# Replacements in a minibinder against an archaeal methyltransferase domain-containing protein

A phenylalanine set in a proline-rich loop is the most distinctive residue of this site, which also takes in a helical face and an aspartate-bearing loop. The target is an archaeal methyltransferase domain-containing protein, possibly a single domain of it, and the binder is a 69-residue minibinder.

Target sequence: MEHHNYDRVRQMREDHIPFARIEELVNAGRGDVIIDFGSGDGFYAVKFAQLIGDGMVYAFEHNSAGVDAIRKNIASNGIKNVQIIEKDICSSDLPGGFNKVFFSNVFHDLDCQDKLLDQLGRVAGLEITFIEFKPDTPFGPPRDIRFSSEELAGKLGRHGFDLVKEIEFEYHYAQKYRARQNR

Starting binder sequence: PPDVDAYDEDELLFVIMMSYKEAKEEAKENGEELTDEELVEVIVEKVQDFYDEEIDKDSLREKVKERLN

Predicted starting complex, target first:
């Protein structure tokens, strides 16, 4: 019963946010080390792990049901290069060596947005990708914590990131950022 | 029955979003205009049907109301 629902949700996700579009945007490749913040059931973590060869995905998820789902997803796909970090994003030290960061529908909920972005801005050449709800949809997180694409770009710019590309979907947008070079 | 906190939030949001879309399409096809309260209840039923299990209705209703804004 529960397994049928996982497949249906993944198809619904594919219909609304096709992974091919996210794959192109993130452009994960061999040797990449990616942090997947708020990994959920590990959908993106597993997908990225399959693209990076000898790289690594660090999947942050503090909810124990989510962690269990990630473990099952890893096992069923034969994944060897995902490390689960069962901790709150805002109270954790970050693993070293990462060059990519991914936030799927989680950044708006974080209490440590500015602190985290300051920390990430110190990583030379870092790329960050966000998926967020559009501000004007009739459905999504509370309106007062949503970001328009312009508001998110403004916040990232203040923390040393330049917008590289944006993709629009029916209810969401995705944005990729790159850390500015120190000079 | 389990509370909504037992579910992956990103997954649940997709299910609620699709239930919303289906409810609006069905109401339009039937020539109906749902009140906000009626819409929430239709969405709750569709989410229960999607998971094919009982979810604590009070917690689910609250989550749906938070996301319909």
């Amino acid at each position: 019963m529960e397994h049928h629902n996982y497949d249906r949700v993944r198809q619904m996700r594919e219909d609304h946010i096709p992974f091919a579009r996210i794959e192109e945007l993130v452009n994960a490749g061999r040797g990449d080390v990616i942090i997947d913040f708020g990994s959920g059931d590990g959908f993106y973590a597993v997908k990225f792990a399959q693209l990076i060869g000898d790289g690594m995905v660090y999947a942050f998820e503090h909810n124990s049901a989510g962690v269990d789902a990630i473990r099952k997803n890893i096992a069923s796909n034969g994944i060897k290069n995902v490390q689960i970090i069962e901790k709150d994003i805002c109270s954790s030290d970050l693993p070293g060596g990462f060059n990519k960061v991914f936030f799927s529908n989680v950044f708006h909920d974080l209490d440590c947005q500015d602190k985290l972005l300051d920390q990430l801005g110190r990583v030379a050449g870092l790329e960050i990708t966000f998926i967020e709800f559009k501000p004007d949809t009739p459905f999504g997180p509370p309106r007062d914590i949503r970001f328009s694409s312009e508001e998110l770009a403004g916040k990232l710019g203040r923390h040393g990131f330049d917008l590289v590309k944006e993709i629009e979907f029916e209810y969401h947008y995705a944005q990729k950022y790159r850390a500015r070079q120190n000079r | 029955p389990p509370d909504v906190d037992a579910y992956d939030e990103d997954e649940l949001l997709f299910v609620i979003m699709m239930s919303y879309k289906e409810a609006k399409e069905e109401a339009k096809e039937n020539g109906e205009e749902l009140t906000d309260e009626e819409l929430v209840e239709v969405i709750v039923e569709k989410v229960q049907d999607f998971y094919d299990e009982e979810i604590d209705k009070d917690s689910l209703r609250e989550k749906v109301k938070e996301r319909l804004n």

Every structure and effect described here is computed by prediction, and none is measured.

## 1. Glu9His/Val15Ile/Asp52Val

The Glu9His/Val15Ile/Asp52Val variant is predicted to bind about as well as the starting design, which is retained. His9 removes a negative charge near target Asp109, Ile15 rests against target Val9, and Val52 forms a backbone hydrogen bond with target Glu2. These apparent gains bring no net benefit.

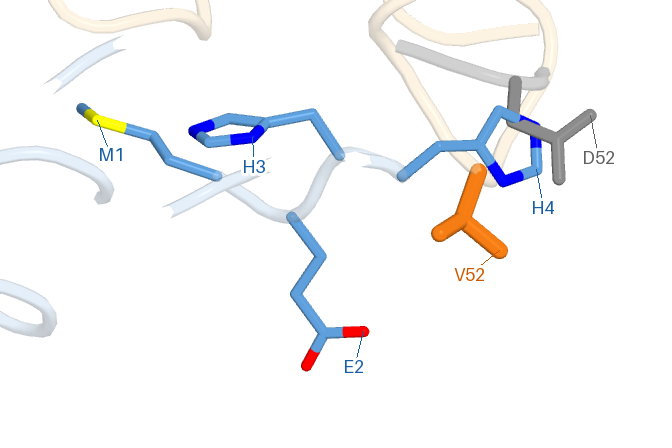
Asp52Val near target Glu2, His3 and His4, with the old side chain gray, the new one orange and target residues blue. Here and below, any dashes link polar atoms that lie close in one sampled model; the text follows the consensus of the predictions, so the two can differ.

## 2. Arg67Leu/Leu68Tyr

For the binder carrying Arg67Leu/Leu68Tyr, predicted association is on par with the start, and the pair is dropped. In the third helix, Leu67 trades target Pro141 for Phe139 and keeps the backbone hydrogen bond to target Gly140, which evidently does not require arginine. Tyr68 meets target Phe139 as leucine does.

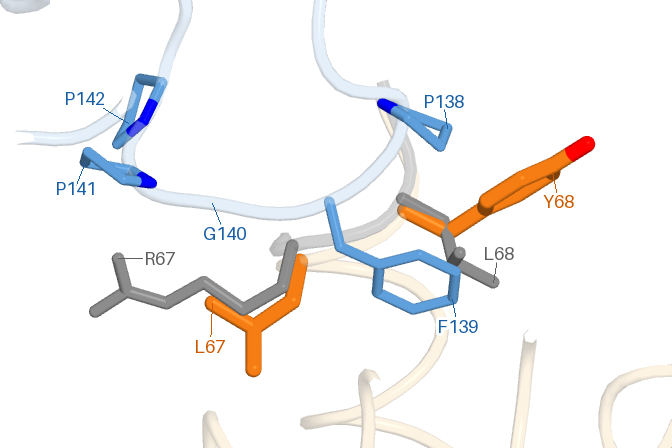
Arg67Leu/Leu68Tyr beside the target loop from Pro138 to Pro142.

## 3. Met17Tyr/Tyr51Gln

The Met17Tyr/Tyr51Gln form is expected to grip the target less tightly and is discarded. Beforehand, Met17 in the first helix lies against target His16, Phe139 and Tyr171, while Tyr51 makes a backbone hydrogen bond to target Asn5. The variant cannot be placed reliably, so a poor fit of rigid tyrosine among those rings is only a conjecture.

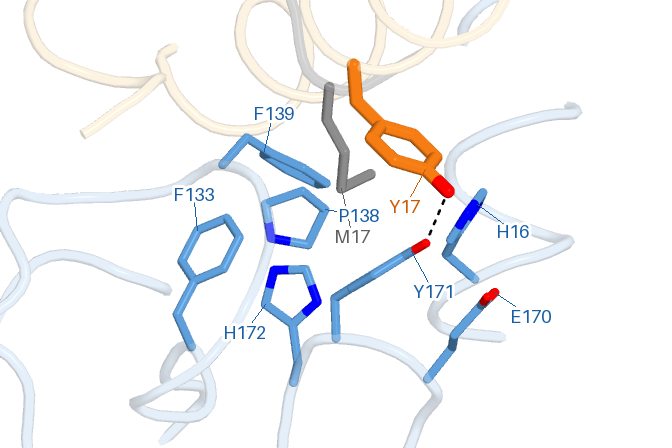
Met17Tyr among target His16, Phe133, Phe139 and Tyr171.

## 4. Asp8Phe/Asp10Glu/Tyr20Phe

The Asp8Phe/Asp10Glu/Tyr20Phe variant roughly matches the start in modelled binding and is not kept. Phe8 extends a loop contact from target Gly40 to Asp41 and Gly66, Glu10 gains a salt bridge with target Arg13, and Phe20 stays on target Pro138. The contacts do not explain the lack of improvement.

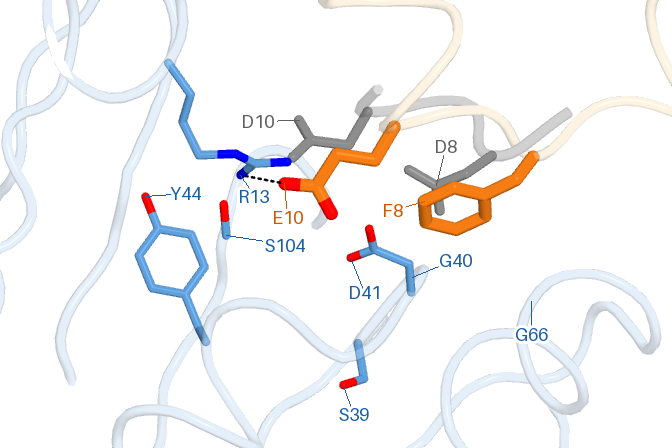
Asp8Phe/Asp10Glu with target Arg13, Gly40, Asp41 and Gly66.

## 5. Met17Arg/Asp52Leu

With Met17Arg/Asp52Leu, computed association is disfavored relative to the start, which remains the best design so far. No dependable bound arrangement emerges. Since the binder's Asp52 only grazes target Asn5, the likelier cause is the charge introduced where methionine sits among target rings.

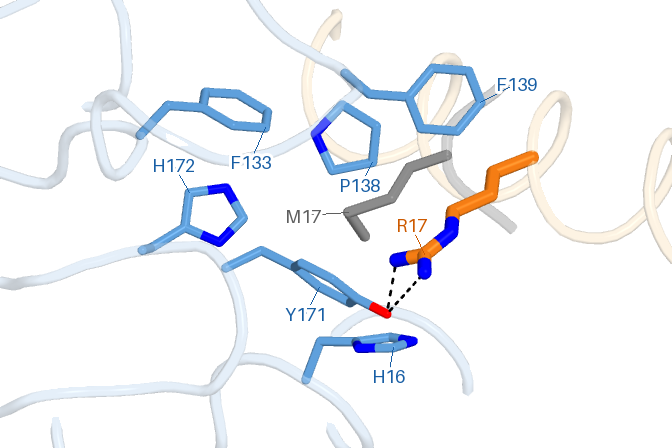
Met17Arg among target His16, Phe139 and Tyr171.

## 6. Ile16Leu/Tyr20Trp/Arg67Met

The Ile16Leu/Tyr20Trp/Arg67Met form is predicted to grip more tightly and becomes the best design so far. Leu16 preserves contact with target Phe139. Where tyrosine meets only target Pro138, Trp20 also reaches Phe139 and Tyr171. Met67 shifts from target Pro141 to Phe139 and Gly140, keeping its backbone hydrogen bond. Fuller nonpolar enclosure of the target phenylalanine plausibly explains the gain, although no single replacement can be credited.

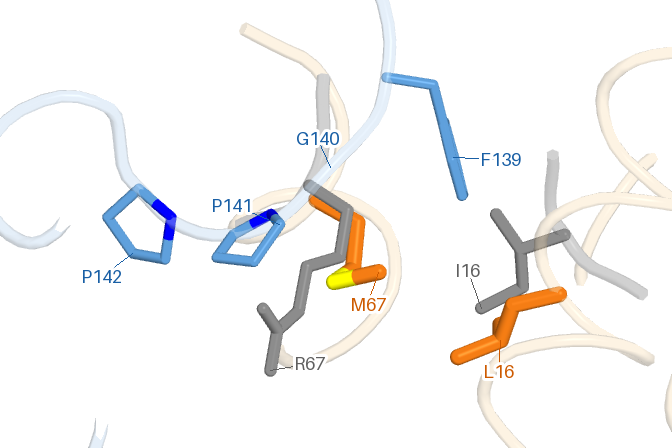
Arg67Met and Ile16Leu around target Phe139, Gly140 and Pro141.

## 7. Ala6Gly/Glu11Phe

The Ala6Gly/Glu11Phe variant is expected to bind about as well as design 6 and is set aside. Gly6, like alanine, only brushes target Asn63 and Ala65. Phe11 lies on target Tyr6 and Val9, giving up glutamate's hydrogen bond to Tyr6 but removing a like charge near target Asp41. These effects may cancel.

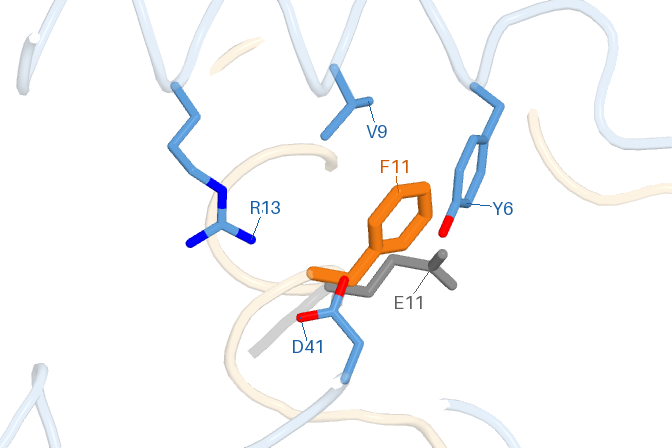
Glu11Phe with target Tyr6, Val9 and Asp41.

## 8. Asp5Glu/Phe14Tyr

For the binder carrying Asp5Glu/Phe14Tyr, modelled association is level with design 6, which stands. Binder position 5 bonds to target Asn63 through the backbone in both cases, so side-chain length probably matters little. Tyr14 stays against target Arg13 and adds Val9 without evident benefit.

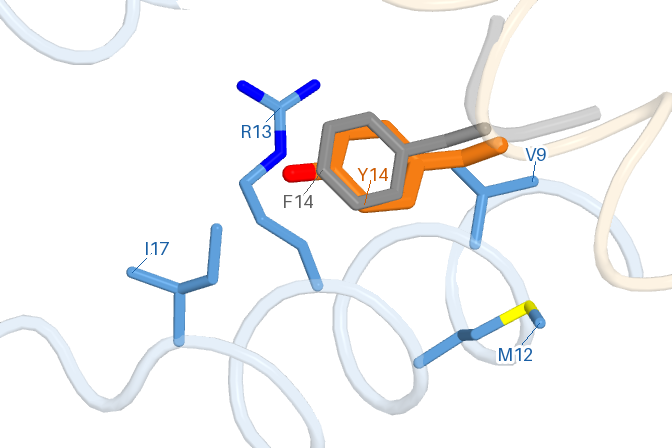
Phe14Tyr beside target Val9 and Arg13.

## 9. Asp8Val/Glu9Gln

The Asp8Val/Glu9Gln form has a tighter predicted grip than design 6 and is carried forward. The binder's Asp8 hydrogen-bonds to the backbone of target Asp41 but also brings like charges together, whereas Val8 offers an uncharged surface to target Gly40, Asp41 and Ala65. Gln9 makes no lasting contact, yet removes the acid near target Asp109. Relief of repulsion at either position or both is a reasonable explanation.

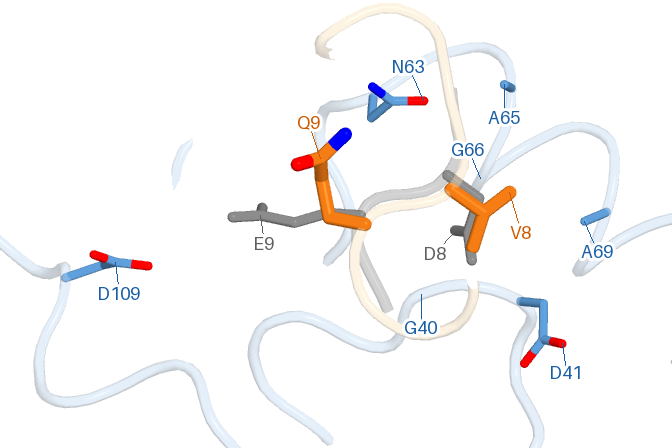
Asp8Val/Glu9Gln with target Gly40, Asp41, Ala65 and Asp109.

## 10. Leu16Asn/Tyr51His

The Leu16Asn/Tyr51His variant is computed to bind far worse than design 9 and is rejected. Its position on the target is uncertain. In design 9, the binder's Tyr51 has no stable contact while Leu16 leans on target Phe139, so a polar amide beside that ring is the more plausible liability.

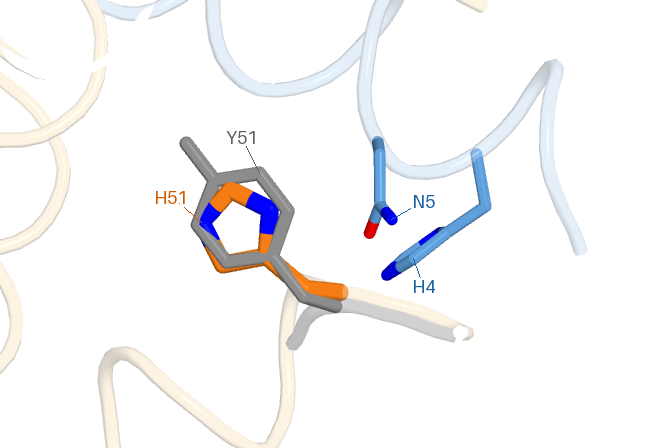
Tyr51His near target His4 and Asn5.

## 11. Met18Asp/Asp52Ser

With Met18Asp/Asp52Ser, predicted association is favored over design 9, making this the best design so far. In the first helix, Asp18 keeps methionine's contact with target Met12 but loses Arg8. Ser52 replaces a disengaged loop aspartate and only skims target Glu2. Elsewhere, binder Asp10 gains a hydrogen bond to the backbone of target Asp41, while binder Glu22 loses its salt bridge with target Arg8. These mixed changes leave the improvement unexplained.

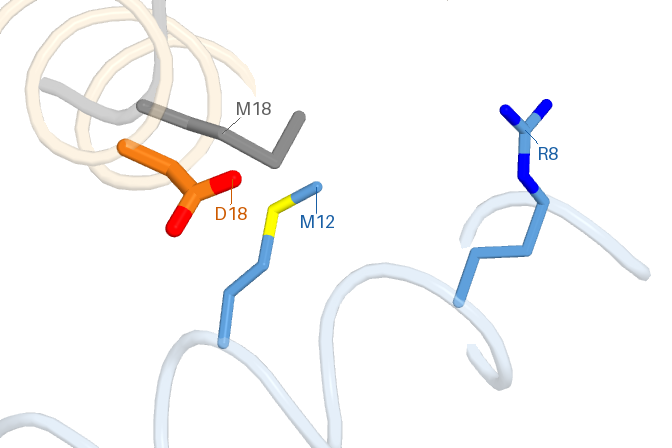
Met18Asp beside target Arg8 and Met12.

## 12. Tyr7Phe/Tyr51Arg

The Tyr7Phe/Tyr51Arg form is modelled to hold the target about as tightly as design 11 and is not adopted. Both loop positions remain marginal, 7 near target Asn63 and Ala65 and 51 near target Asn5, which may be why they tolerate these replacements.

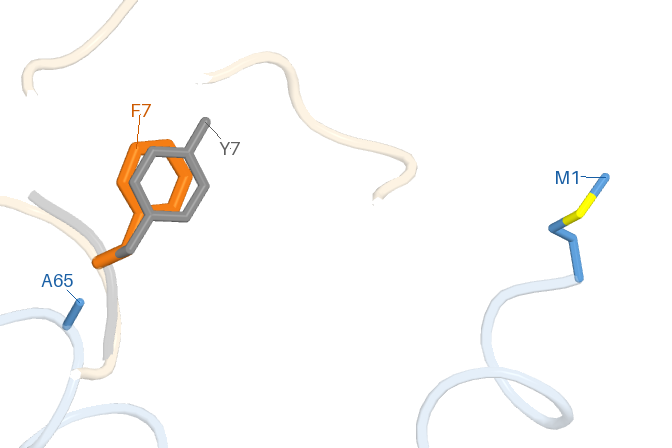
Tyr7Phe near target Met1 and Ala65.

## 13. Leu16Ala/Glu66Met

The Leu16Ala/Glu66Met variant is predicted to bind about equally well, so design 11 stays. Met66 loses glutamate's contact with target Pro142, while Ala16 still touches target Phe139 and binder Met17 regains that ring. Together with design 10, this suggests that nonpolar character matters more than size at binder position 16.

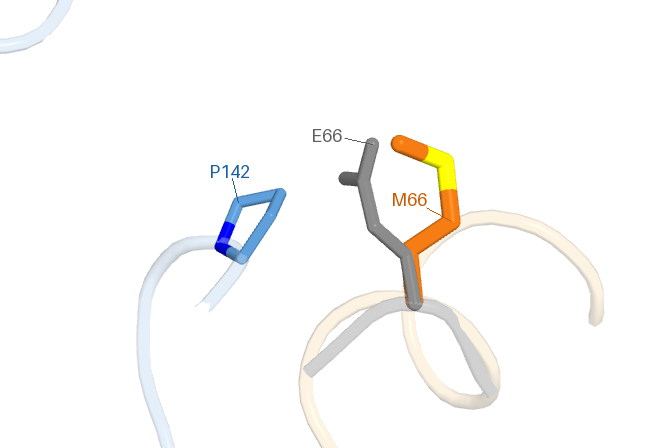
Glu66Met beside target Pro142.

## 14. Tyr7Phe/Val8Asp

For the binder carrying Tyr7Phe/Val8Asp, computed association is weaker than for design 11, and the pair is dropped. Phe7 stays peripheral. Asp8 gives up valine's contacts with target Gly40, Ala65 and Gly66 and returns a negative charge beside target Asp41. Because Tyr7Phe is tolerated in design 12, the aspartate is probably responsible, in agreement with design 9.

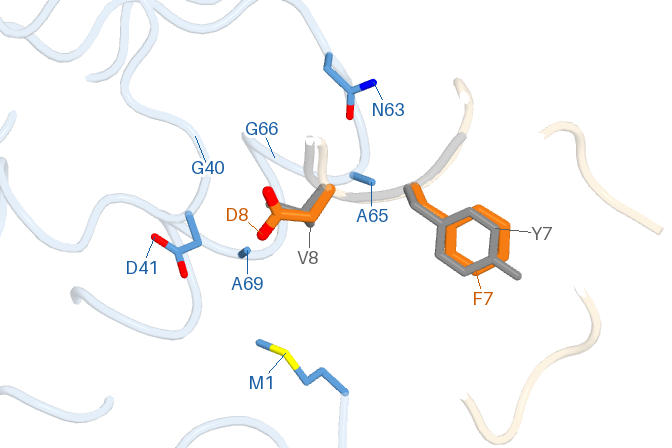
Tyr7Phe/Val8Asp with target Gly40, Asp41, Ala65 and Gly66.

## 15. Asp10Tyr/Asn69Glu

The Asp10Tyr/Asn69Glu form is expected to grip far less tightly than design 11 and is discarded. Tyr10 hydrogen-bonds to target Glu61 but forfeits the salt bridge with target Arg13 and the bond to the backbone of target Asp41. Binder Asp5 and Val8 also lose contacts, while Glu69, at the loosely engaged C-terminus, gains a backbone hydrogen bond to target Arg143. The losses point to Asp10Tyr, though it is not tested alone.

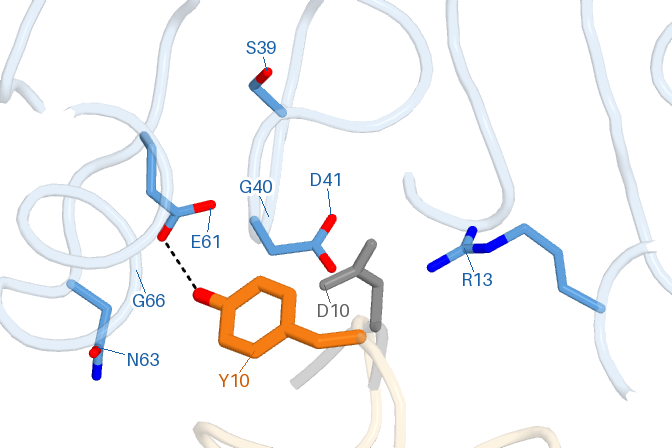
Asp10Tyr among target Arg13, Gly40, Asp41 and Glu61.

## The final design and what the target wants

Design 11 is the best overall, with far better predicted binding than the start. It carries Asp8Val/Glu9Gln/Ile16Leu/Met18Asp/Tyr20Trp/Asp52Ser/Arg67Met.

Final binder sequence: PPDVDAYVQDELLFVLMDSWKEAKEEAKENGEELTDEELVEVIVEKVQDFYSEEIDKDSLREKVKEMLN

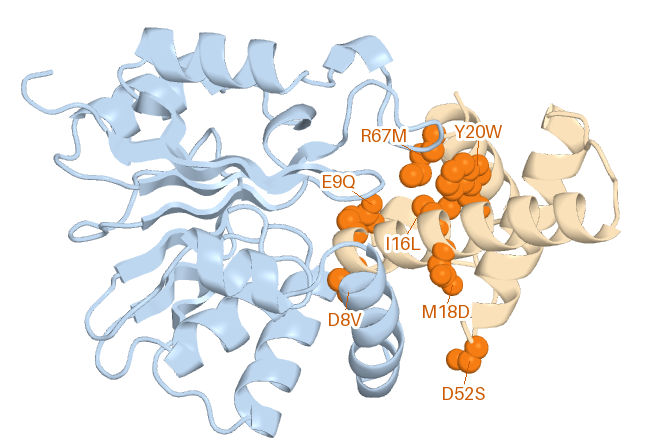
The final complex, with the target pale blue, the binder pale orange and side chains that differ from the start as orange spheres.

The predictions favor a nonpolar enclosure for target Phe139, built from binder Leu16, Trp20, Ile43, Val64, Met67 and Leu68, alongside a backbone hydrogen bond from position 67 to target Gly140. Flexible Met17 of the binder suits the rings of target His16, Phe133, Tyr171 and His172, while binder Phe14, Val15 and Phe50 cover the target helix around Val9 and Met12.

They also favor uncharged residues at binder positions 8 and 9, tested together as valine and glutamine, and an acid at position 10 to pair with target Arg13. Binder Lys21, never varied, supplies a salt bridge to target Glu170.

As far as combined replacements can show, the choices to avoid in the binder are aspartate at 8, tyrosine at 10, asparagine at 16, and tyrosine or arginine at 17.